User: My target is a DUF1018 domain-containing protein. What is the site like?

Target: MYQFRGKNKGITEPAVDVTLQILLAANNARPDAVFISSLLQQYRERGGLSKKQLEGLHSKASKIEGISVAHLATLQAIINKKQTRYKSEPSPVQPKETEEDNDAPMMEEILQKYPQHKRVLFFRLKMDKKERLTATEKEELKKFYKLLIKP

Starting minibinder: SPPPRRPLTRREARMFARYMRRFNRLFDEWMEAEREGRGDAEEHRERFEDYLEIYMDFLEEIFN

Model: The site is mostly helical. One part surrounds target F35, with R46, K52 and K60 nearby. Another combines target Y114, H117, K118 and R119 with a helix bearing E140, F144, L147 and L148. The 64-residue binder meets them with two helices and an opening loop. All structures and binding outcomes here are computed rather than measured.

User: Does binder variant M20->I + E53->K bind more or less avidly than the start?

Model: Less avidly, by prediction. In the first helix, I20 keeps target H117 but trades Y114 for Q116. In the second, K53 loses the salt bridge to target K52, and the now matching charges may repel. Either substitution could be responsible.

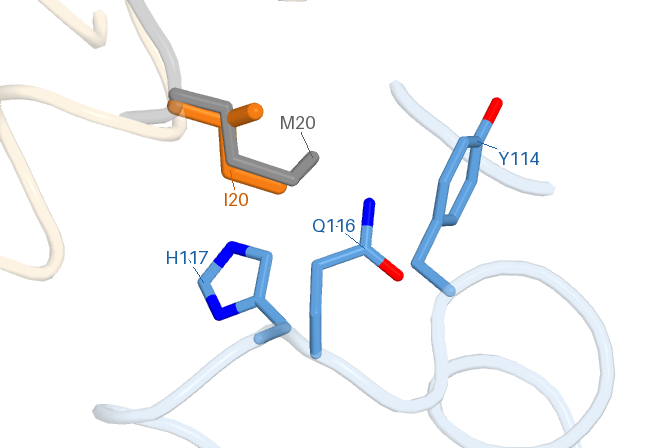
M20->I beside target Y114, Q116 and H117, with the old side chain gray, the new one orange and target residues blue. Dashes in these pictures mark polar contacts in a single prediction; a bond that most other predictions lack is treated as absent in the text.

User: What's the binding verdict on R5->M + R22->Y?

Model: Unfavorable: much weaker predicted binding. Binder loop position 5 lets go of target P151, while Y22 rests against target V34 instead of hydrogen-bonding to S38. Binder R18 and Y19 also lose polar contacts, suggesting a disturbance along the first helix.

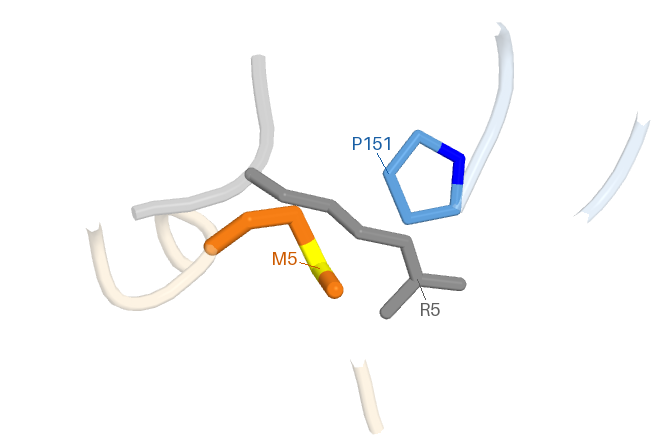
R5->M beside target P151.

User: Does Y51->F + E61->S make this a better binder?

Model: No, it is predicted to be about the same, so the start remains the current lead. Binder position 51 stops touching target S38, and position 61 gives up its salt bridge to target R46. The contacts don't explain why these losses cost so little.

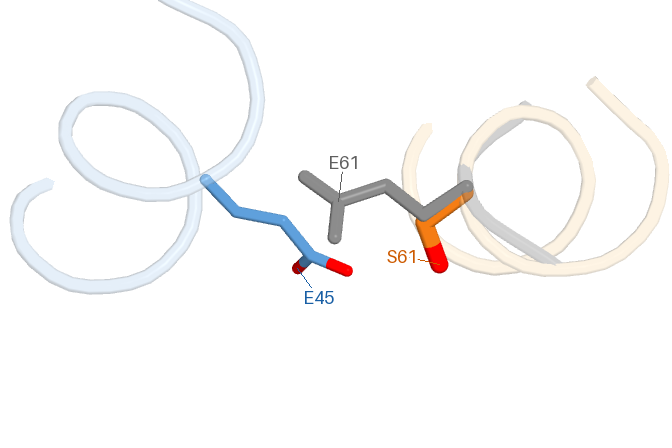
E61->S near target E45, with the old binder laid onto the new pose.

User: Does D50->E + E53->T + F63->G bind more or less avidly than the current lead?

Model: Less avidly in the model. Binder E50 preserves the contacts with target F35 and K60, so suspicion falls on the others. T53 loses the bridge to target K52 and only grazes Q53. G63 loses target L148, and glycine also tends to loosen helices.

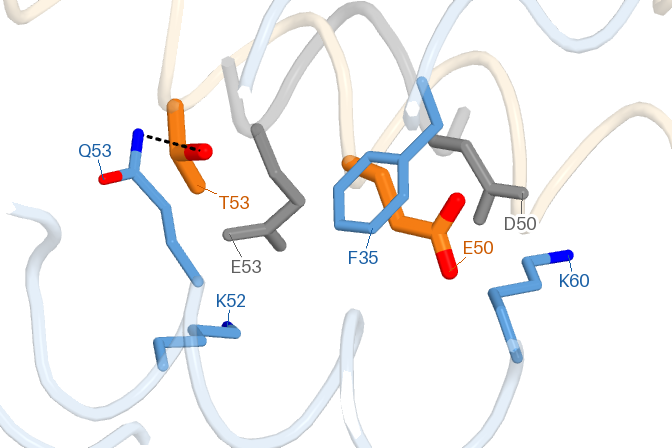
D50->E + E53->T among target F35, K52, Q53 and K60.

User: What's the verdict on F16->I + E53->S?

Model: Unfavorable: computed binding is far weaker. Binder F16 lies against target Y114 and L148, whereas I16 just brushes Y114. S53 exchanges the bridge to target K52 for a faint touch on F35. Binder Y55 also loses its hydrogen bond to target H117.

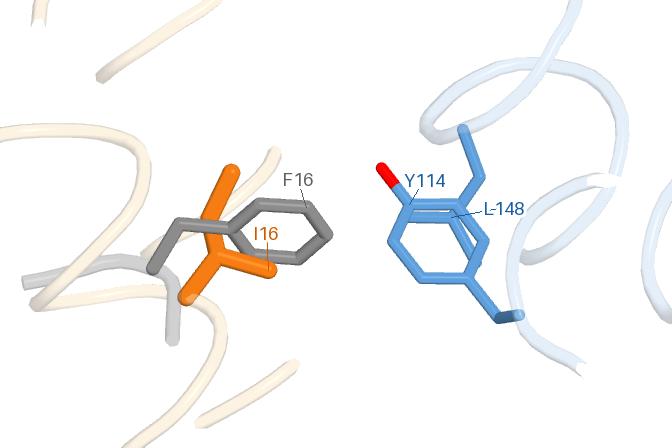
F16->I beside target Y114 and L148.

User: Does R11->Q + L52->Q improve the binder?

Model: No, predicted binding hardly changes, and neither substitution is kept. Q11 drops a hydrogen bond to the backbone of target E45. Q52 hydrogen-bonds to target E140, which leucine merely touches, and also contacts F144. Loss and gain may cancel.

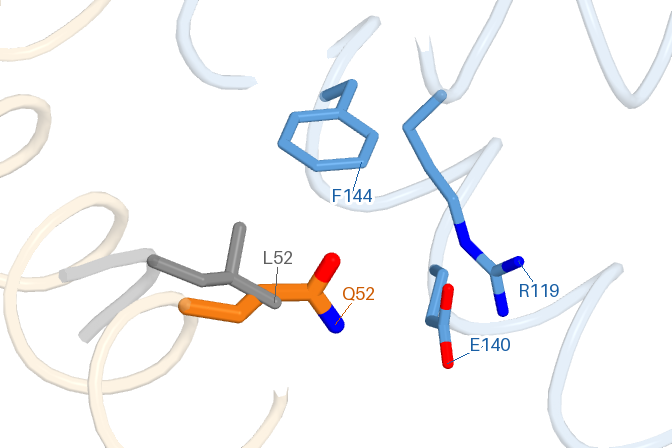
L52->Q among target R119, E140 and F144.

User: Does S1->G + E53->L + E61->R bind more or less avidly?

Model: More avidly, by prediction, making this candidate the current lead. L53 trades the bridge to target K52 for packing against F35, a natural partner for leucine. R61 lies against target R46 despite their like charges, while binder D57 takes over the salt bridge to it. Position 1 has no lasting contact before or after. No single substitution can be credited.

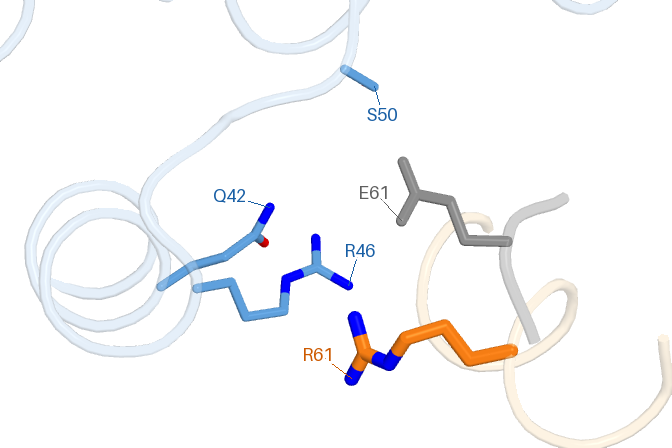
E61->R near target Q42, R46 and S50.

User: What's the binding verdict on N24->Y + Y55->F?

Model: Unfavorable: far weaker predicted binding, with no reliable placement on the target. In the current lead, N24 hydrogen-bonds to the backbone of target Q116 and K118, and Y55 to target H117. A bulky ring at 24 and a missing hydroxyl at 55 plausibly disrupt those bonds.

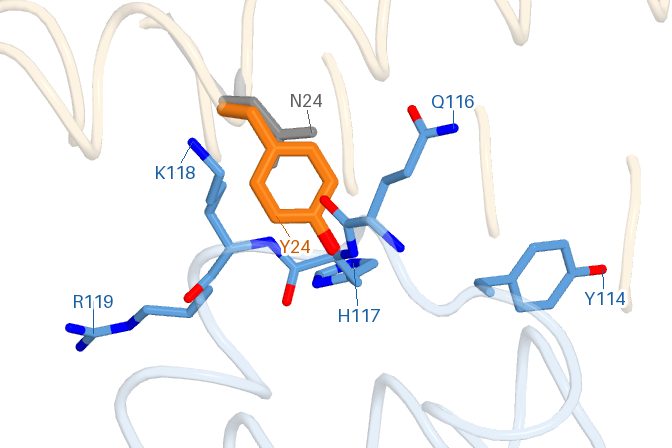
N24->Y near target Q116, H117 and K118, with the variant laid onto the earlier pose.

User: Does D28->W + D57->H + E60->F make a better binder?

Model: No, a much worse one in the model, and its bound arrangement is uncertain. In the current lead, D28 and D57 pair with target K118 and R46, while E60 touches target L147. Removing three acids probably suits this lysine- and arginine-rich surface poorly.

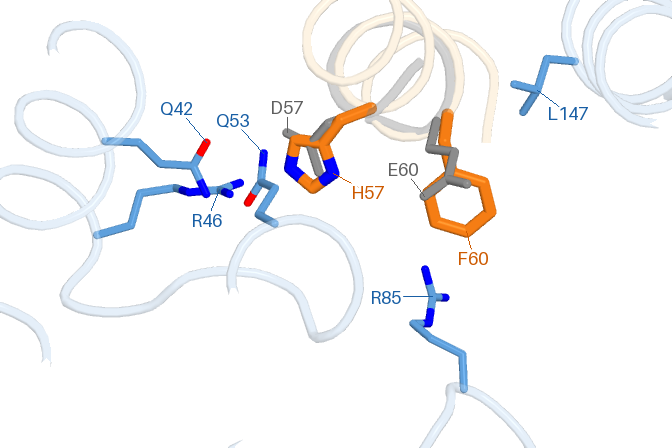
D57->H + E60->F near target R46, Q53 and L147, with the variant laid onto the earlier pose.

User: Is R6->K + F48->Y + M56->Y a more or less avid binder?

Model: About equally avid, as computed, so the current lead stays. Y48 keeps its packing against target R119 and adds hydrogen bonds to R119 and E140. Y56 adds target L147 to K143 and F144, and position 6 remains unengaged. Possibly offsetting this, binder Y55 loses its bond to target H117, and binder L59 and F63 lose some packing.

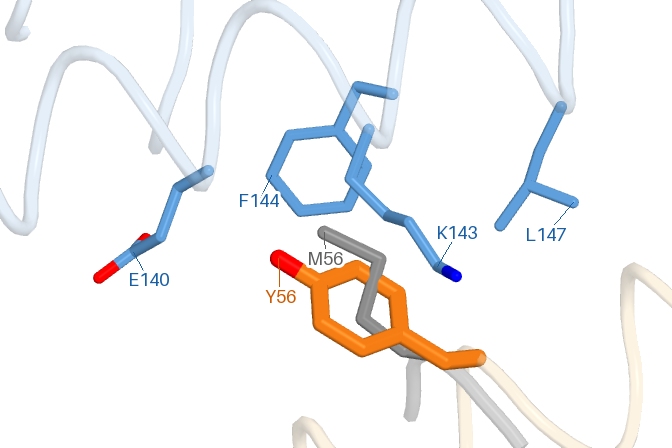
M56->Y among target E140, K143, F144 and L147.

User: What's the verdict on F27->L + W30->Y?

Model: Unfavorable: binding is expected to be much weaker. L27 retains target K118 and R119 but no longer reaches F122, and Y30 loses tryptophan's marginal touch on target R119. The lost aromatic contact at 27 is a plausible cause, though it isn't tested alone.

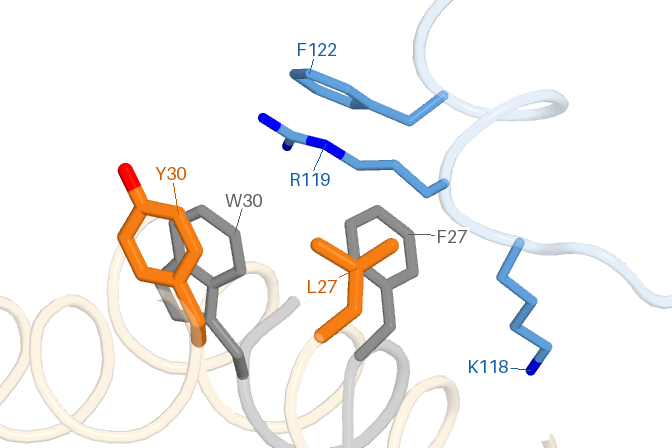
F27->L + W30->Y beside target K118, R119 and F122.

User: Is the binder better with F16->L + R22->K + L59->Y?

Model: No, it is predicted to be far worse, without a trustworthy pose. In the current lead, F16 touches target Y114 and L148, R22 skims target V34, and L59 nestles among target F144, L147 and L148. Tyrosine may be too large for that last spot.

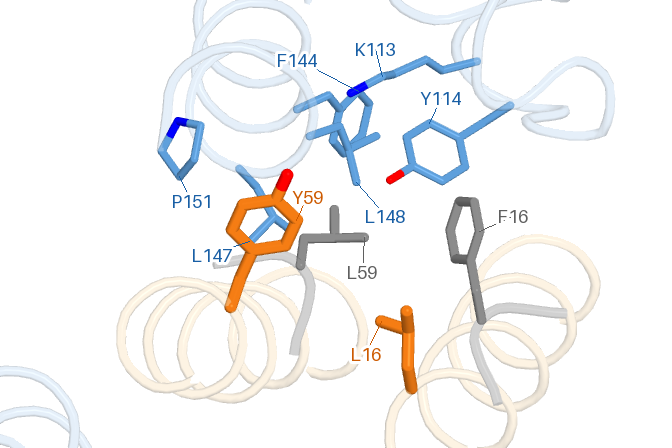
L59->Y + F16->L near target Y114, F144, L147 and L148.

User: Does F23->L + D50->V + L52->Q bind more or less avidly?

Model: Less avidly, the prediction says. Binder F23 contacts target H117, R119 and F144, but L23 scarcely reaches H117. V50 keeps target F35 and forfeits the bridge to K60. Q52 again bonds to target E140, as in an earlier neutral candidate, so the other two seem likelier causes.

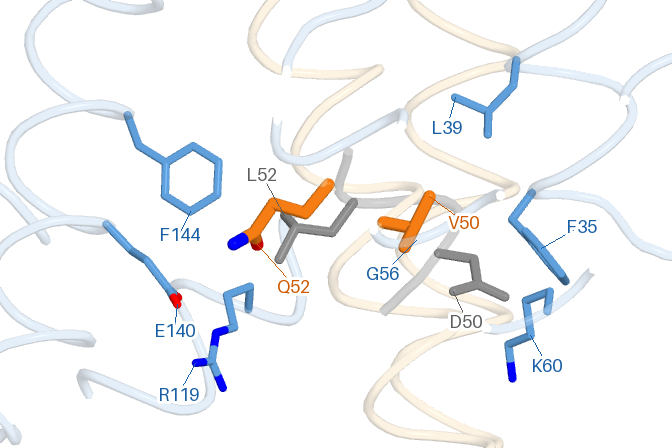
L52->Q + D50->V near target F35, K60, E140 and F144.

User: What's the binding verdict on D28->E + F48->Y?

Model: Favorable: stronger predicted binding, and both join the current lead. The longer E28 keeps the salt bridge to target K118 and now packs against it too. Y48 again adds hydrogen bonds to target R119 and E140. Each preserves an interaction while adding to it, though their shares are unknown.

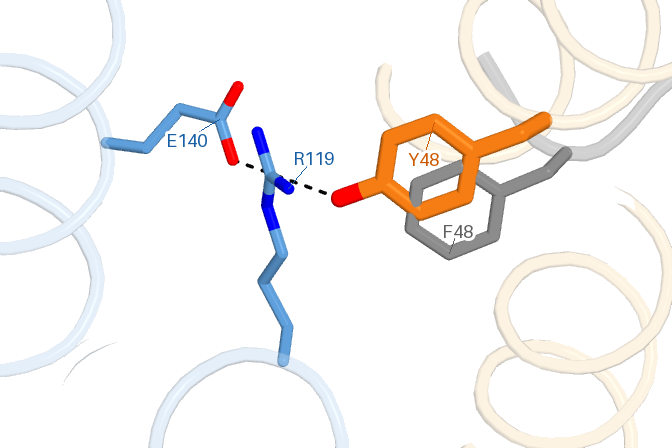
F48->Y beside target R119 and E140.

User: Does F16->L + L26->I + M56->Y make it a better binder?

Model: Yes, by prediction, and all three are carried forward. L16 holds target Y114 but releases L148, and position 26 has no stable contact either way. Y56 again extends from target K143 and F144 to L147, which may supply the gain. L16 appears tolerable, pointing to L59->Y or R22->K in its earlier candidate.

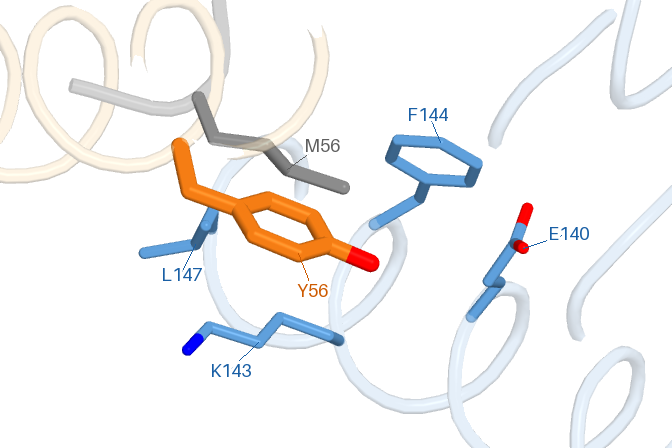
M56->Y beside target E140, K143, F144 and L147.

User: Does Y55->N + Y56->D bind more or less avidly?

Model: Far less avidly in the model, which finds no dependable binding position. Both binder tyrosines lie against target F144, with Y55 also bonding to target H117 and Y56 covering target K143 and L147. Short polar side chains probably cannot replace that broad packing.

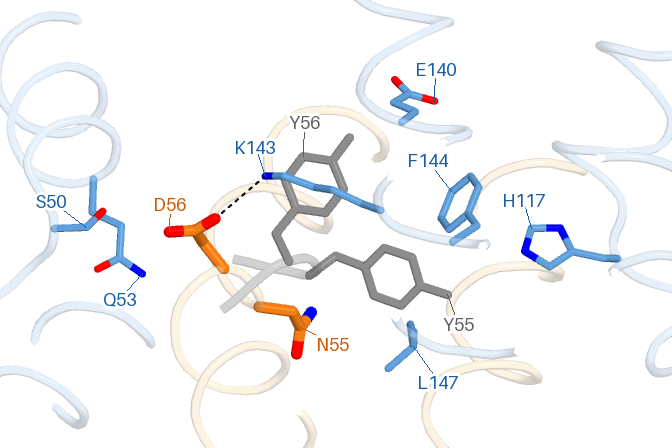
Y55->N + Y56->D near target H117, K143, F144 and L147.

User: What's the verdict on P3->L + F23->E?

Model: Unfavorable: much weaker computed binding and no settled pose. Binder P3 only grazes target P151, whereas F23 sits among target H117, R119 and F144. Burying a charge in place of that ring is the likelier problem, even with an arginine nearby.

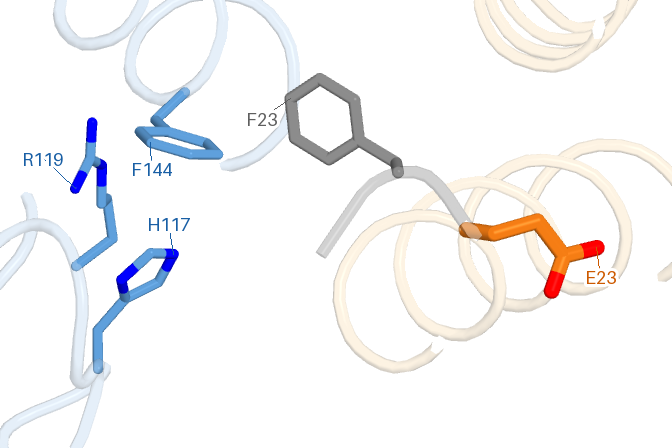
F23->E among target H117, R119 and F144.

User: Which design is best overall?

Model: The one carrying S1->G + F16->L + L26->I + D28->E + F48->Y + E53->L + M56->Y + E61->R. It is predicted to bind far better than the start, with a confidently modelled interface.

Final sequence: GPPPRRPLTRREARMLARYMRRFNRIFEEWMEAEREGRGDAEEHRERYEDYLLIYYDFLERIFN

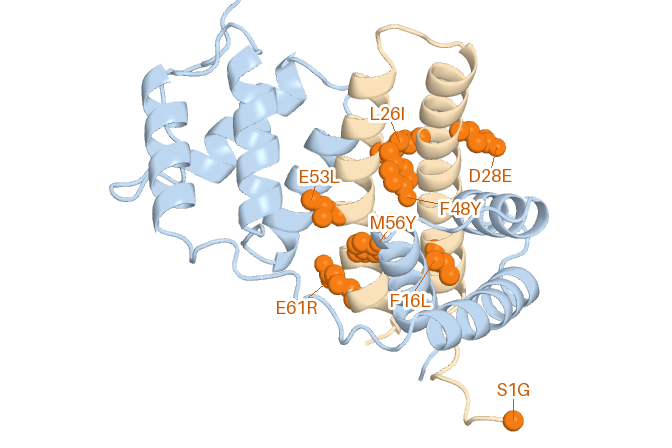
The whole final complex, with the target pale blue, the binder pale orange and side chains that differ from the start as orange spheres.

User: What does this target want from a binder?

Model: The predictions favor an aromatic core, though grouped substitutions make each position's role an inference. Binder F23 and Y55 meet target H117 and F144, and binder F27 reaches target F122. Tyrosine suits binder 48, bonding to target R119 and E140, and binder 56, reaching target L147. Leucine suits binder 59, while 16 accepts leucine or phenylalanine.

Around that core, they favor binder N24 for hydrogen bonds to the target backbone, and acids at binder 28, 50 and 57 facing target K118, K60 and R46. At binder 53, leucine accompanies a gain, although its contact with target F35 does not persist in the final design; lysine, threonine and serine accompany losses.

The predictions argue against shrinking or charging the core rings, putting bulky rings at binder 24 or 59, and stripping away several acids at once.